# Reading an antibody interface with peptidyl-tRNA hydrolase

The target, peptidyl-tRNA hydrolase from Oppiella nova: MTKNLVQYIVVRGDLKWPTGALIGNACHASVAAIVKHMSTDPETQEYVSQLDSMTKVVLKADSADILQDVCHRLDQNSVKYYLWREQPEDIITCVATTPKPRDLLKPLLSHLKLFK

The starting antibody Fv: VH: QVQLPESGPRLVKPSETLSLTCSVSGESISNILYSWTWIRQHPGKGLEWIGNIYYDGSAKYSPSLKTRLTISIDTSKNQFYLRLNSATAADTAVYYCARKGEDVSSDGKPLIYKGVWGQGTTVTVSS VL: DIVMTQSPLSLPVTPGEPASISCRSSQSLLKRDKFNFLDWYLQKPGQSPQLLIYLASNRASGVPDRFSGSGSGTYFTLKISRVEAEDVGVYYCMQRLQAPRTFGQGTKVEIK

Here is the predicted structure of the unmutated complex.
């Protein structure tokens, strides 16, 4: 059975920050989730071994409470992730999952809208 | 009501490890919004930041203490800890634990959640 | 380390009169031309420190409006428009722009 590995990134939509800052924070979380788990997670290793097919889904969270709920859902399902906290502001800004099959992640996060 | 009592030995001998516990009641230490902080106040002097830890065990340390310092968290006990190795008389102080959290309001303005501090515990390092 | 310097270190006050405390930092606390990472704390006698002002000018929850903060860059002021007896204690500024977070020496406010 072929796996369709995807990284989900949930980004705060309520911060009123410049678009470039939000994109930078998402990149921080994405890289951190990969690097922290690279040595121990076979799916993360597989995902980065195919540089031309590293699919991501970017979703919007309109509050810190929504990010908290995302982290809780991921923990309950044994999905590793990285919560990005931007300094010096000390504000949580986004969560990036480790790469997982889409069929695992989509049901956990499908209540959130795409970040447009 | 959130409370953060500190506990641990009040007298520590030189070269031994200073160990303190902060017990959090009234809310979960697993809240991603907050940092869990140690601060100390030397006799007759001001405040010194020691370090802080987040729910996931990631910690930040004062550079001057980093080589002797460990901050840890146990979410199942709702506690976080301070360990300072190789204590000297310079470590004599009142030690506080504190909760801090920052966010934005719905209009994008900065806001800070109400800070909560422990009552403080005095630790003396002496023979 | 960013050095925080308060003035005065001792401030006797008369209830009903204004009071002002200054804080200087050894380098600018302004980030992205938007926020100054400077907070003010009060430690009342026998109590733990409590936050009064964050990001230079924002009052913390429950802080009376007689307290105000101002300033930018390297120079900041805490003002009390009319001092009350309950305002006695030691006032600290603290920078949190970079680690280690550092405090001023404190300003002891007491009724004369």
């Amino acid at each position: 059975m072929t796996k369709n590995l995807v990284q989900y990134i949930v980004v705060r939509g309520d911060l009123k920050w410049p678009t470039g800052a939000l994109i930078g924070n998402a990149c921080h979380a994405s890289v951190a989730a990969i690097v922290k788990h690279m040595s121990t997670d076979p799916e993360t290793q597989e995902y980065v071994s195919q540089l031309d097919s590293m699919t991501k889904v970017v979703l919007k969270a309109d509050s810190a409470d929504i990010l908290q709920d995302v982290c809780h859902r991921l923990d309950q399902n044994s999905v590793k992730y990285y919560l990005w906290r931007e300094q010096p502001e000390d504000i949580i800004t986004c969560v990036a999952t480790t790469p997982k099959p889409r069929d695992l992640l989509k049901p956990l996060l499908s209540h959130l809208k795409l970040f447009k | 009501q959130v409370q953060l009592p500190e506990s641990g030995p009040r007298l520590v001998k030189p070269s031994e490890t200073l160990s303190l516990t902060c017990s959090v009641s009234g809310e979960s230490i697993s809240n991603i919004l907050y940092s869990w902080t140690w601060i100390r106040q030397h006799p007759g002097k001001g405040l010194e930041w020691i370090g802080n830890i987040y729910y996931d065990g990631s910690a930040k340390y004062s550079p001057s203490l980093k080589t002797r310092l460990t901050i840890s968290i146990d979410t199942s006990k709702n506690q976080f800890y301070l360990r300072l190795n190789s204590a000297t008389a310079a470590d004599t102080a009142v030690y506080y634990c504190a909760r801090k959290g920052e966010d934005v309001s719905s209009d994008g303005k900065p806001l800070i959640y109400k800070g909560v501090w422990g009552q403080g515990t005095t630790v003396t390092v002496s023979s | 380390d960013i050095v925080m310097t308060q003035s005065p270190l001792s401030l006797p006050v008369t209830p009903g009169e204004p009071a002002s405390i200054s804080c200087r930092s050894s380098q600018s606390l302004l980030k992205r031309d938007k926020f100054n990472f400077l907070d003010w704390y009060l430690q009342k006698p026998g109590q733990s420190p409590q936050l009064l002002i964050y990001l230079a000018s924002n009052r913390a929850s429950g802080v009376p409006d007689r307290f105000s903060g101002s300033g930018s860059g390297t120079y900041f002021t805490l003002k009390i428009s009319r001092v009350e007896a309950e305002d006695v204690g030691v006032y600290y500024c603290m920078q949190r722009l970079q680690a280690p977070r550092t405090f001023g020496q404190g300003t002891k406010v007491e009724i004369k």

The site combined a helix (A64, L67, Q68, C71), a strand-loop-strand segment from Y81 to I92, and a stretch from R12 to K16. Numbering is sequential along each chain; antibody residues are marked heavy or light, and unmarked residues belong to the target.

All structures were predicted and all outcomes judged by a computed score, with nothing measured in a laboratory. Each trial mutated the parent sequence, meaning the best design up to that point.

## 1. Heavy K60S/S105Y

Heavy K60 grazed target Q87, and heavy S105 had no stable partner. The predicted effect was negative. The tyrosine lay against L15, W17 and I91, and salt bridges formed elsewhere, but heavy D103 lost its bridge to R12 and packing on L67 and L83 thinned. Accommodating the ring may have disturbed the existing fit.

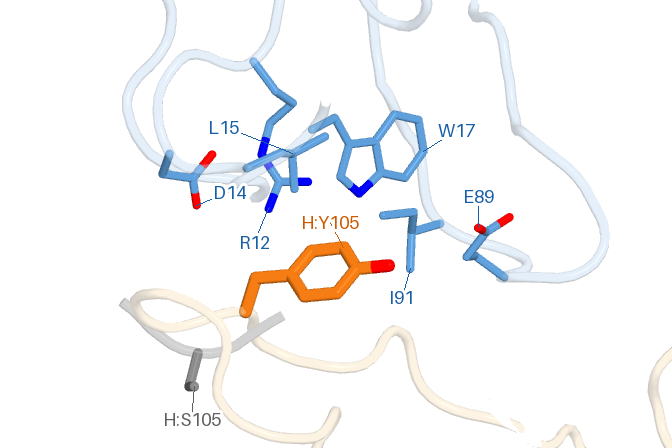
Heavy S105Y, with the old side chain gray, the new one orange, and target residues including L15, W17 and I91 blue. In every panel, a dashed line is a polar contact in that particular model; the text follows the consensus of the predictions, so the two can differ.

## 2. Heavy I32L, light F37I

Heavy I32 nestled among L67, Q68, L83 and I92, while light F37 rested on P88 and E89. The calculation strongly disfavored the pair. Leucine traded L67 and I92 for C71, and light I37 came away from the target. Either loss of packing could have been responsible.

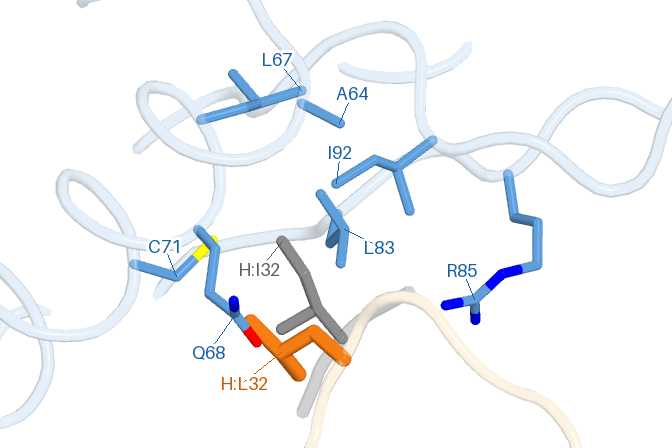
Heavy I32L among target L67, Q68, C71, L83 and I92.

## 3. Heavy Y55V/D107E

Heavy Y55 leaned on L83, and heavy D107 skimmed K16. The score was essentially unchanged, so the parent sequence stayed. Valine made no lasting contact and glutamate remained marginal, suggesting that the tyrosine's packing was dispensable.

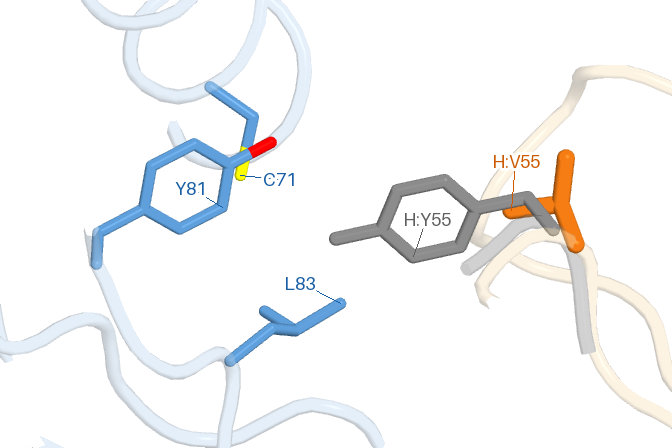
Heavy Y55V with target C71, Y81 and L83.

## 4. Heavy E102A, light K31H

Heavy E102 lay loosely beside E89, D90 and I91; light K31 touched P88. This was a predicted gain, and both mutations entered the parent sequence. Alanine settled against D90 and histidine kept P88, although the heavy Y54 hydrogen bond to D90 and the light R32 salt bridge to E89 disappeared. Removing a negative charge beside acidic residues plausibly relieved repulsion, but neither mutation was tested alone.

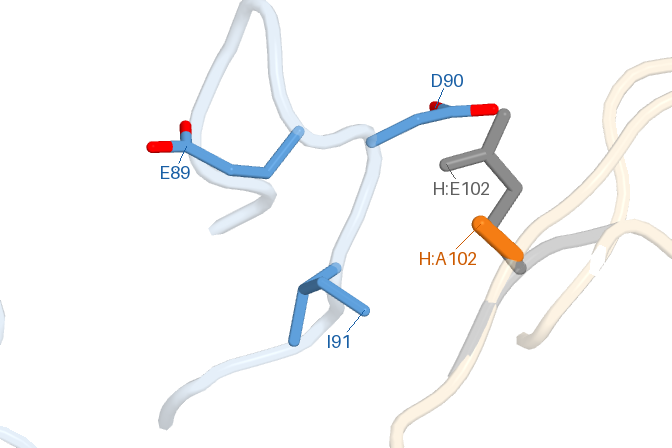
Heavy E102A beside target E89, D90 and I91.

## 5. Heavy L33T, light R101T

Heavy L33 spanned A64 and I92, its backbone hydrogen-bonded to R85, and light R101 formed a salt bridge with D90. The predicted effect was neutral, and neither mutation was kept. Heavy T33 retained I92 and the backbone bond, while light T101 lost contact. The salt bridge apparently mattered little.

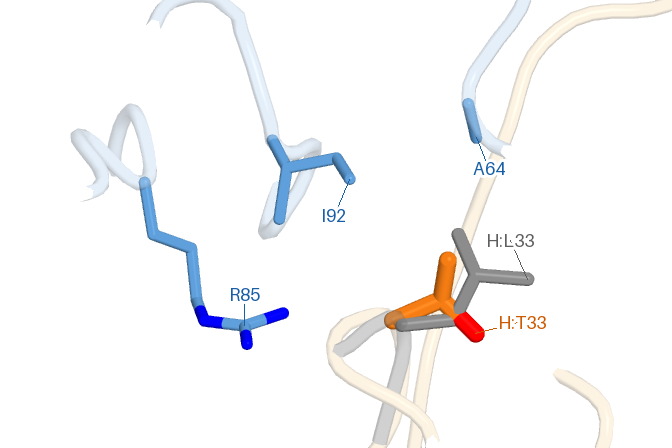
Heavy L33T with target A64, R85 and I92.

## 6. Heavy L33M/A102S

Heavy L33 contacted A64, I92 and R85, and heavy A102 abutted D90. The variant scored level with the parent sequence, which was retained. Methionine held only A64, serine stayed against D90, and heavy Y54 regained its D90 hydrogen bond. Both positions seemed to tolerate replacements of similar size.

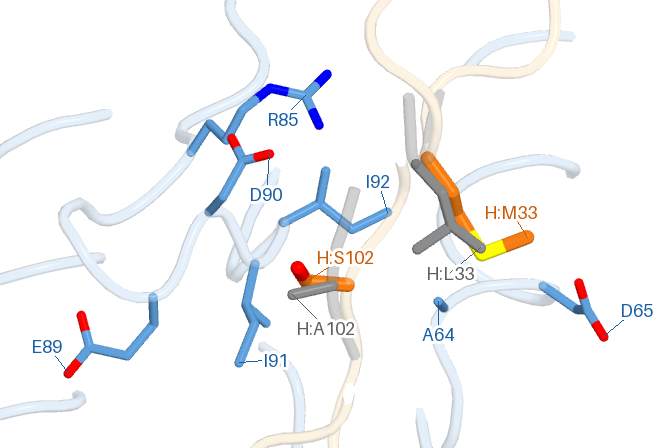
Heavy L33M/A102S with target A64, R85, D90 and I92.

## 7. Heavy Y55N/A102D

In the parent sequence, heavy Y55 hydrogen-bonded to Y81 and leaned on L83, while heavy A102 met D90. A large predicted loss followed. Asparagine reached neither partner, aspartate only brushed E89, D90 and I91, and heavy L33 lost its backbone bond. New polar contacts elsewhere did not compensate. Returning an acid to this acidic patch was a likely cause, though the asparagine may have contributed.

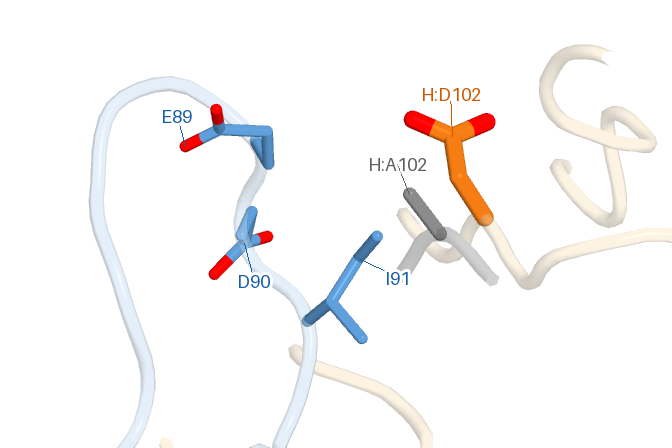
Heavy A102D near target E89, D90 and I91.

## 8. Heavy I32L/L33G

Together, these CDR-H1 residues covered A64, L67, Q68, L83 and I92. Their replacement was inferior by the score. Leucine again shifted toward C71, and glycine gave up both the packing and the backbone bond to R85. Neither now covered I92, which probably left the hydrophobic patch poorly filled.

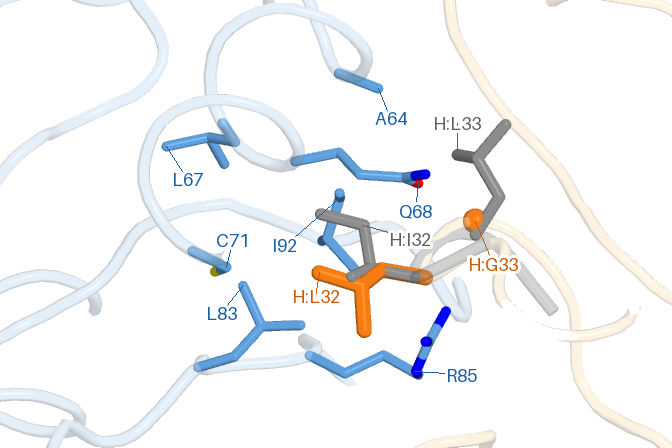
Heavy I32L/L33G with target A64, L67, C71, R85 and I92.

## 9. Heavy Y55V, light L97M

Heavy Y55 engaged Y81 and L83, and light L97 rested on P88. The calculation showed no real preference, leaving the parent sequence in place. Valine lost the tyrosine's contacts, methionine preserved P88, and light H31 gained a hydrogen bond to E89. Once more the ring appeared nonessential.

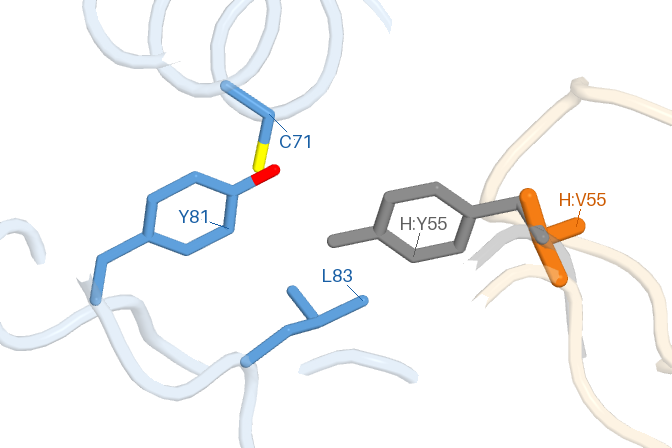
Heavy Y55V alongside target Y81 and L83.

## 10. Heavy L33A/Y34F

Heavy L33 lay against A64 and I92, whereas heavy Y34 scarcely reached R85. The pair was disfavored by the calculation. Alanine kept the backbone bond to R85 but none of the packing, and phenylalanine remained peripheral. Shortening the leucine was the likelier explanation.

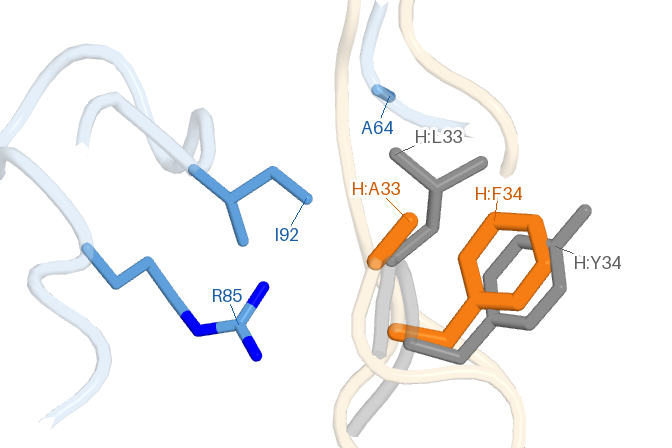
Heavy L33A/Y34F with target A64, R85 and I92.

## 11. Heavy G101N/D103Y

In CDR-H3, heavy G101 grazed D90 and heavy D103 formed a salt bridge with R12. The predicted effect was strongly negative. Asparagine found no stable partner, and tyrosine merely skimmed I91. Losing the charge pair probably hurt, and replacing glycine may also have strained the loop.

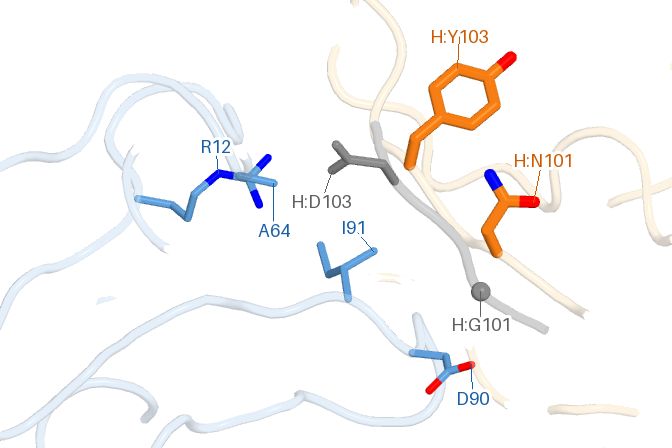
Heavy G101N/D103Y with target R12, D90 and I91.

## 12. Heavy Y34F/K100F

Heavy Y34 and heavy K100 made only glancing contact with R85 and D90, respectively. The calculation favored this variant, which became the parent sequence. Heavy F34 stayed marginal and heavy F100 had no persistent target contact, so the contacts did not explain the gain. An effect on the antibody's own loop packing was one possibility.

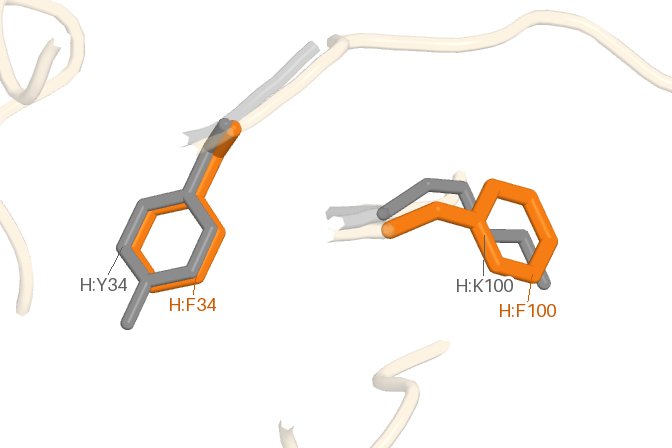
Heavy Y34F/K100F, with no target residue near enough to be drawn.

## 13. Heavy Y55W/V104L

Heavy Y55 contacted Y81 and L83, and heavy V104 sat on L15. The result was far inferior by the score. Tryptophan kept L83 without the Y81 hydrogen bond, and leucine met I91 instead of L15. Heavy I32 also lost L67, and heavy A102 lost D90, suggesting that added bulk at either position displaced neighboring contacts.

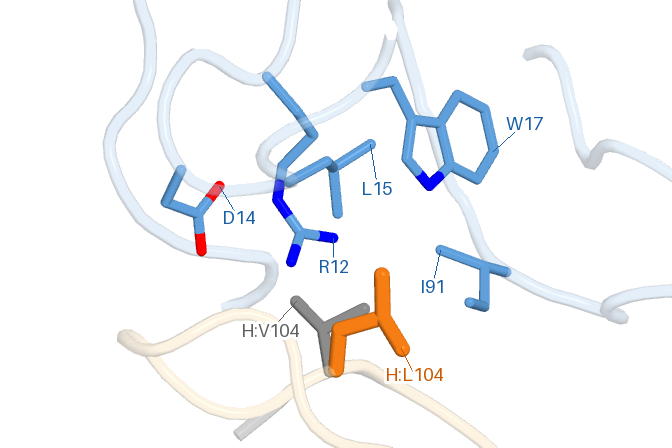
Heavy V104L with target L15, W17 and I91.

## 14. Heavy L33Y, light R101L

Heavy L33 covered A64 and I92, while light R101 now hardly reached D90. The outcome was a predicted loss. Tyrosine gained hydrogen bonding to D65 but left I92, light L101 had no stable contact, and contacts with L67 and Y81 lapsed elsewhere. The new polar bonds apparently could not make up for the disrupted fit.

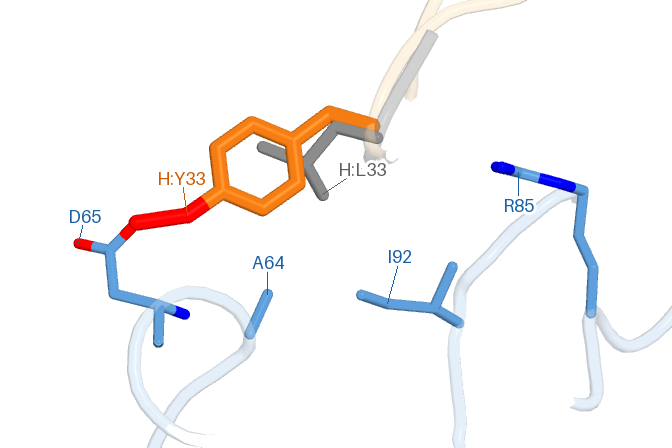
Heavy L33Y with target A64, D65, R85 and I92.

## 15. Heavy L33H/G108S

Heavy L33 again started on A64 and I92, with heavy G108 at the fringe of L15 and K16. The calculation disfavored these mutations. Serine hydrogen-bonded to the D14 backbone and pressed against K16, but histidine lost I92. A polar ring may have suited that hydrophobic surface poorly, although a cost from replacing glycine could not be excluded.

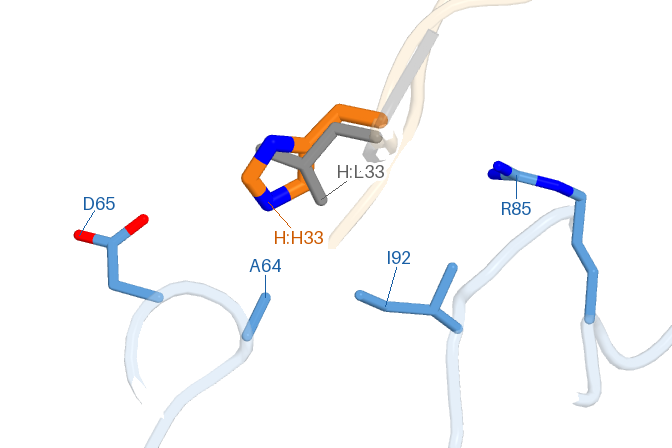
Heavy L33H near target A64, R85 and I92.

## 16. Heavy A102F, light F37I

Heavy A102 touched D90, and light F37 lay across P88 and E89. The predicted effect was negative. Phenylalanine kept D90, while isoleucine held only P88; the light chain gained polar contacts to E89 and D90 elsewhere. As in trial 2, removing the light-chain ring may have been costly, as may placing a large nonpolar group beside D90.

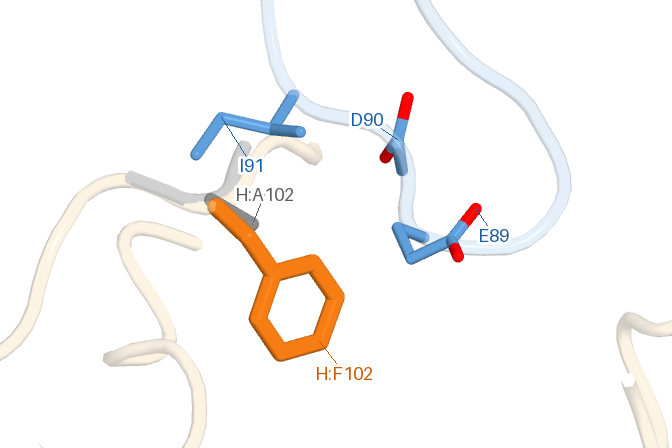
Heavy A102F beside target E89, D90 and I91.

## The resulting design and what the target wants

The best design came from trial 12: VH: QVQLPESGPRLVKPSETLSLTCSVSGESISNILFSWTWIRQHPGKGLEWIGNIYYDGSAKYSPSLKTRLTISIDTSKNQFYLRLNSATAADTAVYYCARFGADVSSDGKPLIYKGVWGQGTTVTVSS VL: DIVMTQSPLSLPVTPGEPASISCRSSQSLLHRDKFNFLDWYLQKPGQSPQLLIYLASNRASGVPDRFSGSGSGTYFTLKISRVEAEDVGVYYCMQRLQAPRTFGQGTKVEIK

It carried heavy Y34F/K100F/E102A and light K31H. It was far superior to the start by the score, and its interface was predicted with confidence.

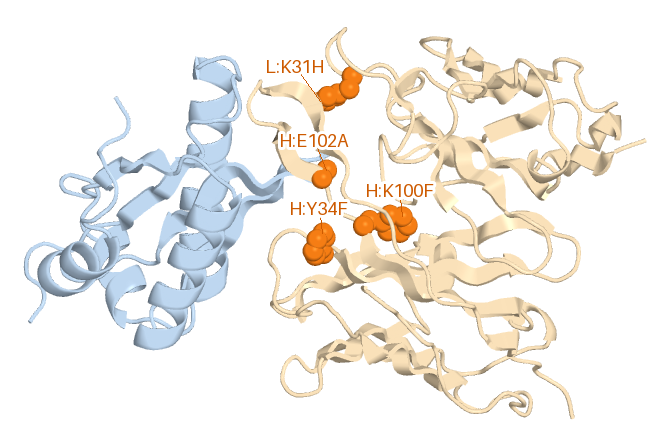
The whole final complex, with the target pale blue, the antibody pale orange, and side chains that differ from the start as orange spheres.

Because mutations came in pairs, preferences at single positions remained inferences. On the hydrophobic patch formed by A64, L67, L83 and I92, the predictions favored isoleucine at heavy 32 and a medium-sized, nonaromatic residue at heavy 33, where leucine, methionine and threonine all served. Backbone hydrogen bonds to Q68 and R85 anchored this loop in the best design.

In CDR-H3, they favored a small, uncharged residue at heavy 102 beside D90, aspartate at heavy 103 for R12, and a compact valine at heavy 104 against L15. Light H31, light L97 and the aromatic light F37 enclosed P88, while heavy Y54, never varied, rested on R85. Phenylalanines at heavy 34 and 100 were favored together, despite scant target contact.

The predictions argued against an acid or a bulky group at heavy 102, tiny or aromatic residues at heavy 33, leucine at heavy 32, and isoleucine at light 37. Heavy 55 tolerated valine, but asparagine and tryptophan there accompanied large predicted losses. Added hydrogen bonds and salt bridges brought no predicted gain when the established packing was disturbed.